A binder for this Rv3235 family protein from Nonomuraea faced a chemically mixed surface: exposed strands on which nonpolar side chains lay among both acidic and basic ones. Every structure and binding effect described here was computed rather than measured.

Target sequence: MPSHDTHGSLALTSHPLVWGAPGAPPDERRLRQLGQALAEVLAGRRPPETLVDRLTDRAYRELVRAGRMIDTPRPPFVGVPHVKEPRDGAIEMCLLVHCGDRSRVLAVRLERRGVQWLCTDFETA

Starting design, a helical minibinder of 84 residues: DEDFESLFKRFYRLADIFRDFAEENKDDDDDDDDDDEDEEFIIELLELLLHIQKRLLERADDPELEEFEDYFPEFMDFIEEYAQ

A model of the two together, with the target as the first chain:
Amino acid sequence: MPSHDTHGSLALTSHPLVWGAPGAPPDERRLRQLGQALAEVLAGRRPPETLVDRLTDRAYRELVRAGRMIDTPRPPFVGVPHVKEPRDGAIEMCLLVHCGDRSRVLAVRLERRGVQWLCTDFETA
Amino acid sequence: DEDFESLFKRFYRLADIFRDFAEENKDDDDDDDDDDEDEEFIIELLELLLHIQKRLLERADDPELEEFEDYFPEFMDFIEEYAQ
Repeated sequence: MPSHDTHGSLALTSHPLVWGAPGAPPDERRLRQLGQALAEVLAGRRPPETLVDRLTDRAYRELVRAGRMIDTPRPPFVGVPHVKEPRDGAIEMCLLVHCGDRSRVLAVRLERRGVQWLCTDFETA
Repeated sequence: DEDFESLFKRFYRLADIFRDFAEENKDDDDDDDDDDEDEEFIIELLELLLHIQKRLLERADDPELEEFEDYFPEFMDFIEEYAQ
């Protein structure tokens, strides 16, 4: 007997992640959560697929291609985001990423795309 | 892999964040035993900017390099003033 719920549940798990009111910018907590998740992917500790709905198609391909850019023996931990809105519909943020005895900055750009805010670009050294 | 124009724009945007953060913390009343994470952030953001600058300078053939070389000293002047 086929599992009727399994197919429906998988479709529901792909439900778009909308932060607060449609089109509203994510608050600091949600921005920090995104930065943490990106750092985890870049450290090889989180599958990039868990973020596919949070990035534009191009940024997602860049994330997959980047692979493990952060070489750390410990799980990364991000600080408070430093956030700027250079124009309506754009957010740029930088977070300190703590990787054991080292730190680095992760820079992230988000843009409003319809009712969602999506990461369009990221950079770290 | 990334073209010069895109990398220059990234530098410019991050430098703008650096300047805004530095101006927000330019209060002469700032406590020196304040948040160590703020100083660590500034240092690491500057490190990222200098990493990007190095990559830009490695592309000596690019016609936009002269524009970046005109811009970069203005950013360094800001850094010098901030570090006082």

Each candidate was made from the running best, initially this design, whose first and second helices met the target.

The first candidate combined L14Y in helix 1 with L48K in helix 2. The former leucine had touched target Ala107, the latter target Val105, Thr124 and Ala125. Predicted binding was far weaker. No reliable bound arrangement emerged, perhaps because added bulk or charge suited this largely nonpolar patch poorly.

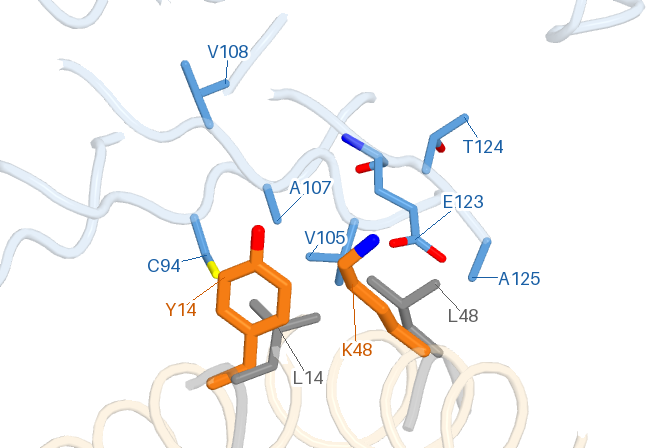
L14Y and L48K near target Val105, Ala107 and Ala125, with old side chains gray, new ones orange and target residues blue. Dashes in these pictures mark polar contacts in a single prediction; the discussion ignores those that don't recur across predictions.

F41N replaced a helix 2 ring that had rested against target His82, Cys94 and Val105. The predicted effect was negative. Asparagine touched only Cys94, hydrogen-bonding to its backbone, which probably could not make up for the ring's broader coverage.

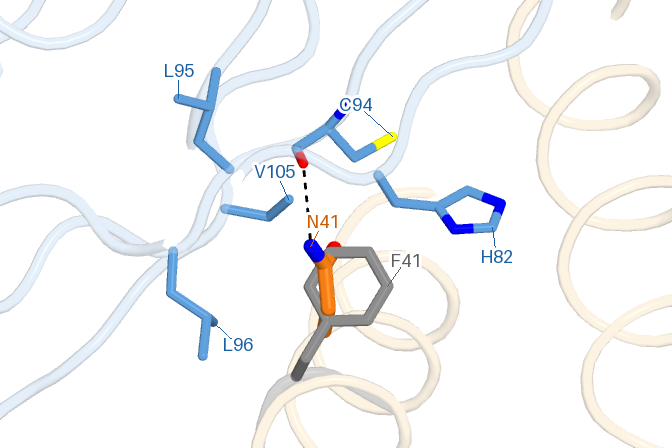
F41N beside target His82, Cys94 and Val105.

L48Q changed only the leucine lying against target Val105, Thr124 and Ala125. The result was a large predicted loss. The binder could not be placed with confidence, suggesting that even an uncharged polar group was a poor substitute here.

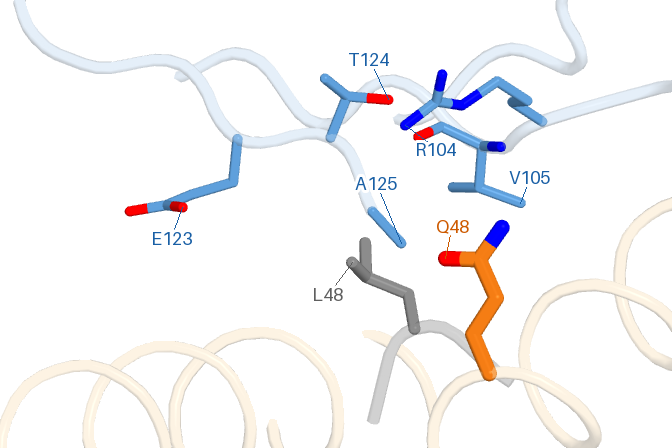
L48Q with target Val105, Thr124 and Ala125.

Next came D20E, at a helix 1 aspartate paired with target Lys84, and E44L, at a helix 2 glutamate touching target Leu96, Ser103 and Arg104. Predicted binding was stronger, and this became the running best. Binder Glu20 kept the salt bridge, binder Leu44 touched Ser103, and binder Phe21 and Glu24 now also reached Lys84. Longer reach or the removal of a charge near nonpolar surface may have helped, but neither replacement was tested alone.

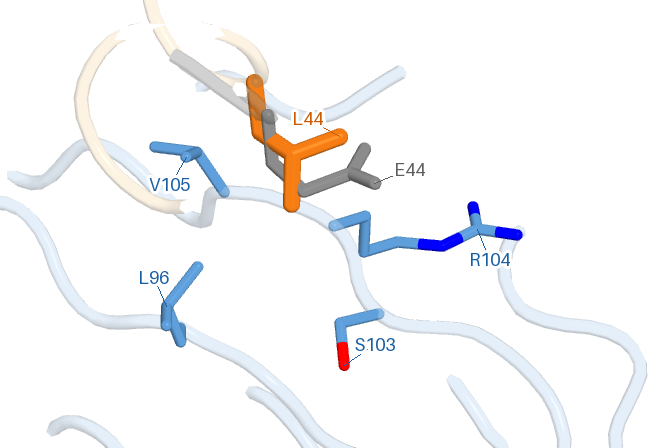
E44L near target Leu96, Ser103 and Arg104.

In helix 1, S6R replaced a serine hydrogen-bonded to target Arg58. Predicted binding was essentially unchanged. The arginine formed a salt bridge with target Glu62 but also lay against the positive Arg58, so attraction and repulsion may have cancelled.

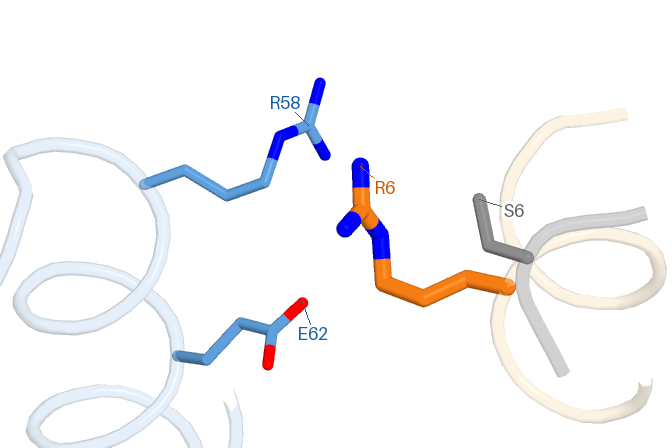
S6R with target Arg58 and Glu62.

L65R altered a helix 3 leucine that had no lasting contact with the target. The predicted effect was neutral. Arginine made none either, which likely explained the indifference.

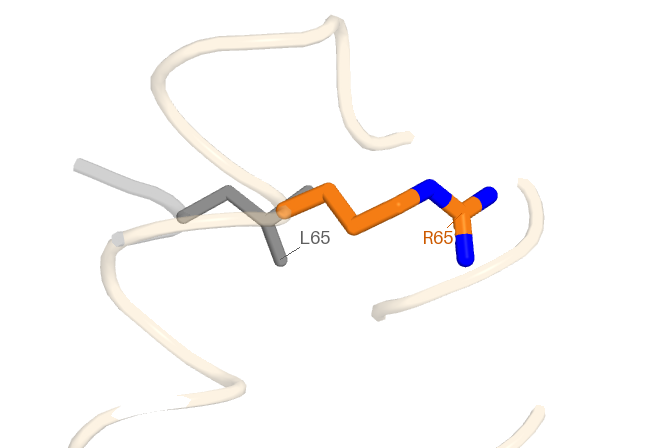
L65R, with no target residue near enough to show.

E80R reversed the charge of a helix 3 glutamate, also clear of the interface. Predicted binding stayed about level, and the arginine likewise found no steady partner.

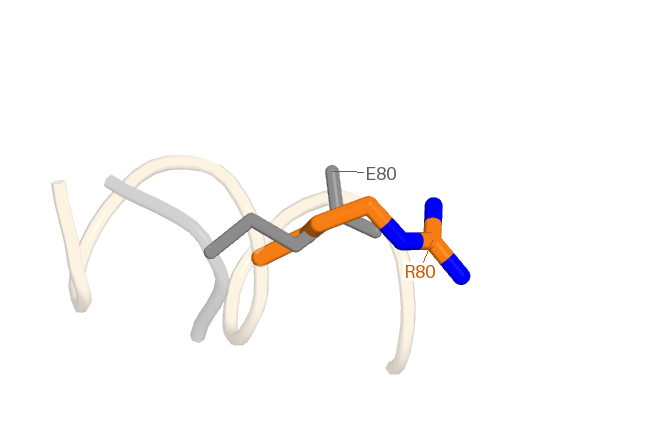
E80R, with no target residue in drawing range.

E24Q, at a helix 1 glutamate paired with target Lys84, came with I52A, at a helix 2 isoleucine touching target Glu123. Predicted binding was sharply reduced. Glutamine held Lys84 through a hydrogen bond instead of a salt bridge, alanine fell short of Glu123, and packing thinned along helix 1. Either the lost charge or the lost bulk could have been responsible.

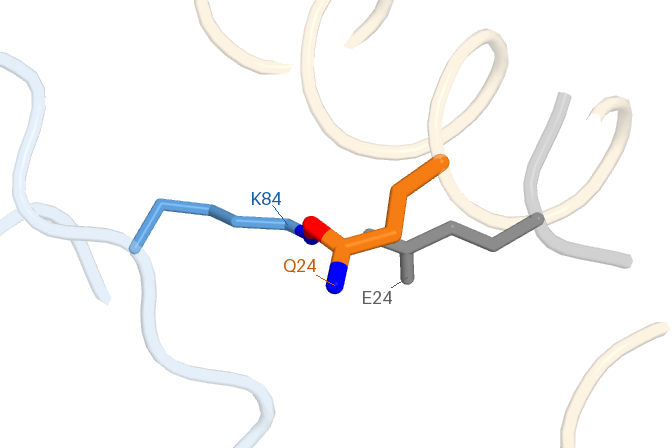
E24Q beside target Lys84.

E2D shortened a loop glutamate that had no steady partner in the running best. There was no appreciable predicted change. Aspartate also stayed free, consistent with a peripheral position.

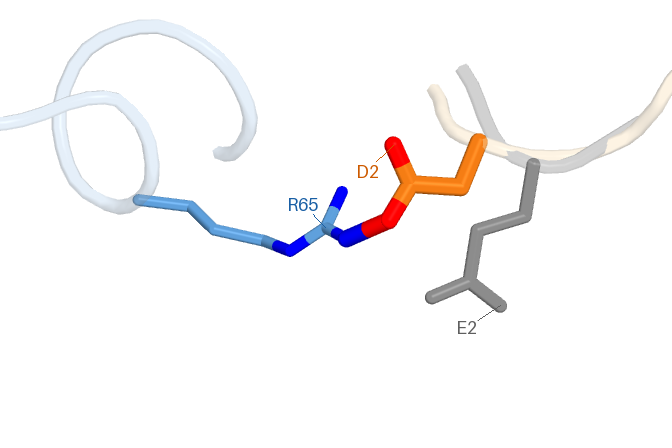
E2D with target Arg65.

R10A removed a helix 1 arginine that bridged target Asp121 and Glu123. Predicted binding was about the same, and the replacement was not kept. Alanine only grazed those acids, while binder Arg13 gained a salt bridge to target Glu92, possibly compensating.

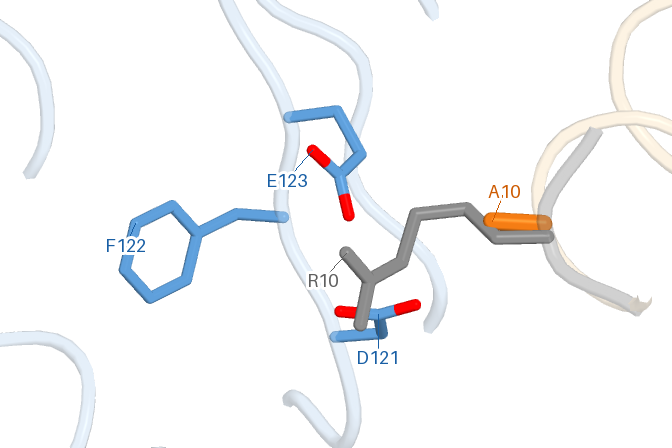
R10A near target Asp121 and Glu123.

In helix 2, L45K replaced a leucine touching target Val105, and L48M one touching target Glu123, Thr124 and Ala125. The pair was expected to hurt greatly. No dependable complex was obtained. Lysine's charge on nonpolar surface was a plausible cause, though methionine could not be cleared.

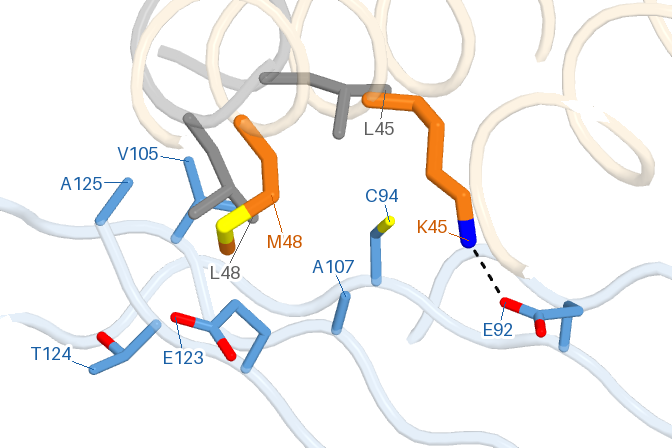
L45K and L48M with target Val105, Glu123, Thr124 and Ala125.

Another candidate joined E24I, at the glutamate bridging to target Lys84, with F41H, at the ring covering target His82, Cys94, Leu96 and Val105. The predicted effect was strongly negative. The binder's placement became uncertain, which could have reflected the missing acid, the more polar ring or both.

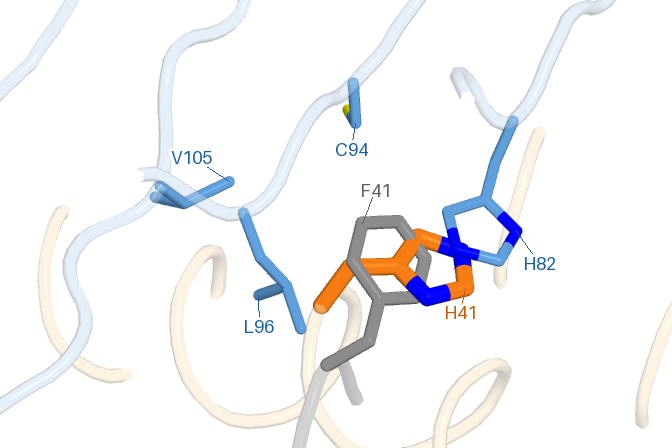
F41H among target His82, Cys94, Leu96 and Val105.

R10H and F21H changed helix 1, where the arginine had paired with target Asp121 and Glu123 and the phenylalanine had leaned on target His82 and Lys84. Predicted binding was much weaker. Binder His10 made only glancing contacts, while binder His21 hydrogen-bonded to His82 but no longer touched Lys84. Since alanine had been tolerated at position 10, suspicion fell on F21H, without proof.

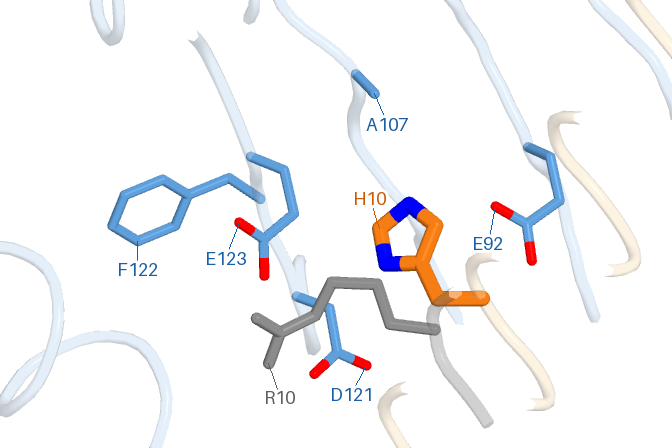
R10H near target Glu92, Asp121 and Glu123.

R13H replaced a helix 1 arginine that paired with target Asp121 and lay against target Arg109, while E37K replaced a helix 2 glutamate touching target Leu96. A large predicted loss followed. Histidine merely brushed target Glu92, lysine had no stable partner, and binder Arg10 also lost its bridge to Asp121. Leaving that acid without either arginine may have mattered, though the replacements were not separated.

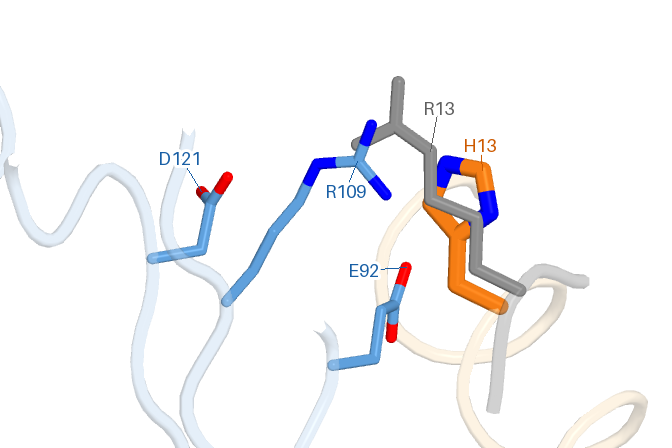
R13H with target Glu92, Arg109 and Asp121.

R10A returned alongside F21W, altering the arginine at target Asp121 and Glu123 and the ring at target His82 and Lys84. Predicted binding was reduced. Alanine again scarcely reached the acids, and tryptophan kept both of the ring's partners. The neutrality of R10A alone pointed toward tryptophan, although its contacts did not show why.

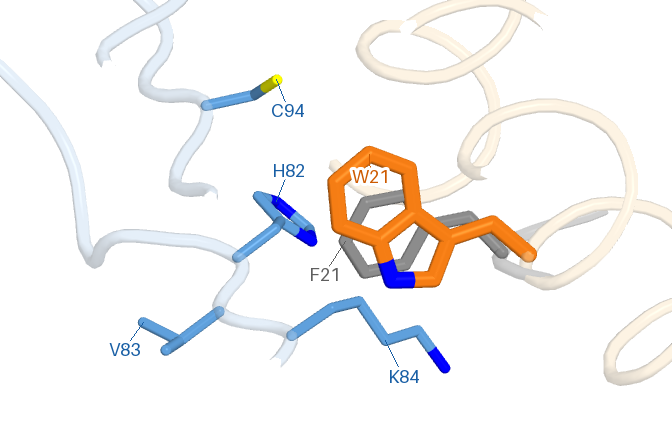
F21W beside target His82 and Lys84.

L45F enlarged the helix 2 leucine that touched target Val105. Predicted binding improved, making this the running best. Phenylalanine settled against target Cys94 instead, and binder Arg13 added a salt bridge to target Glu92. The ring probably filled the space over the strands more fully.

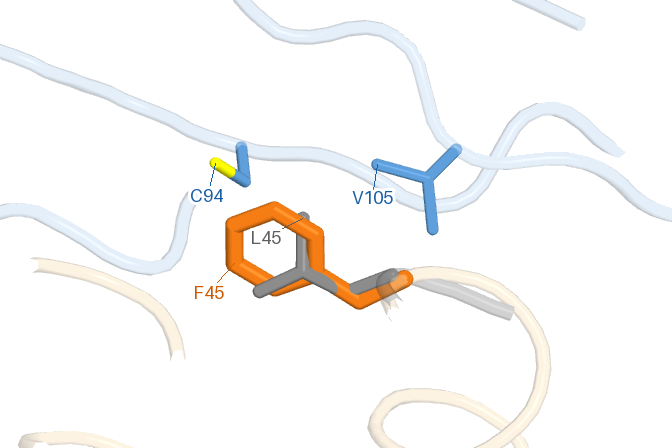
L45F with target Cys94 and Val105.

On that background, E24R reversed the charge facing target Lys84, and F45W enlarged the ring on target Cys94. Together they were expected to hurt severely. Tryptophan still touched Cys94, but arginine found no partner and binder Phe21 lost contact with Lys84. Charge repulsion, crowding or both could have explained it.

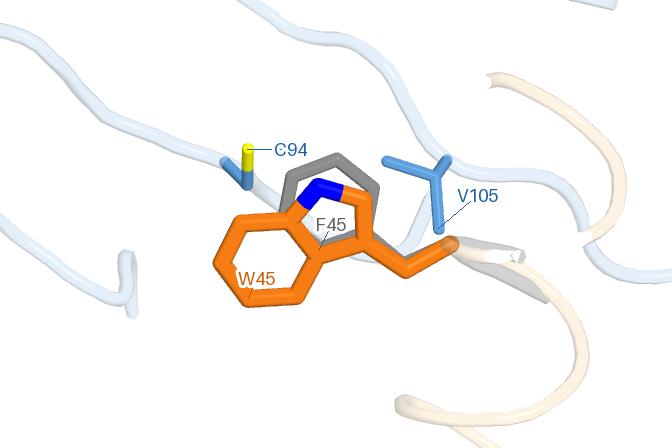
F45W near target Cys94 and Val105.

F21W was then tried alone, at the phenylalanine against target His82 and Lys84. Predicted binding was far weaker. Tryptophan retained both contacts, but binder Glu20 lost its hold on Lys84. The larger ring may have fitted poorly, in keeping with the milder loss when it accompanied R10A.

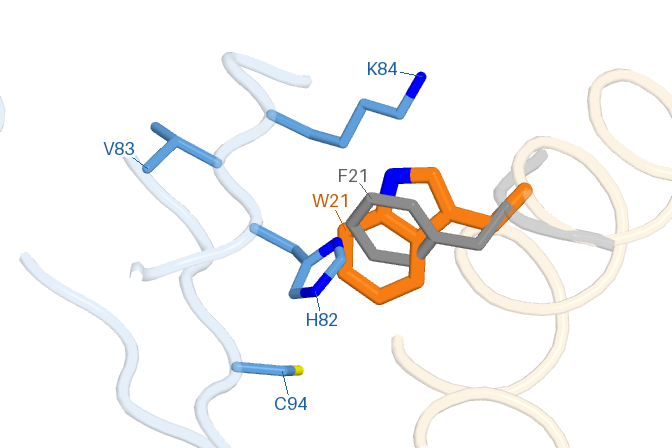
F21W with target His82, Val83, Lys84 and Cys94.

The best design overall carried D20E, E44L and L45F. Its predicted binding was far stronger than that of the start, and its interface was modelled with confidence.

Final sequence: DEDFESLFKRFYRLADIFREFAEENKDDDDDDDDDDEDEEFIILFLELLLHIQKRLLERADDPELEEFEDYFPEFMDFIEEYAQ

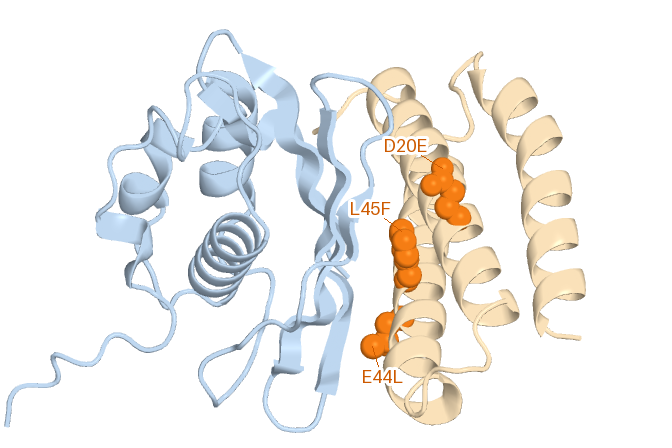
The final complex, with the target pale blue, the binder pale orange and the side chains from D20E, E44L and L45F as orange spheres.

The predictions favored a nonpolar center flanked by complementary charges. On binder helix 2, that meant phenylalanines at 41 and 45 over the patch around target Cys94, and leucine at 48 against target Val105 and the chain's end. Binder Leu44 and Ile52 belonged to this face, though neither was tested alone. On helix 1, they favored phenylalanine at 21 against target His82, acids at 20 and 24 around target Lys84, and arginine at 13 near target Glu92 and Asp121, with the evidence for these charges coming only from paired replacements. Binder positions 2, 6, 10, 65 and 80 tolerated the single changes tried. The clearest things to avoid were polar side chains at 41 or 48 and tryptophan at 21. Less certainly, the predictions also disfavored losing the acid at 24 and placing lysine or tryptophan at 45.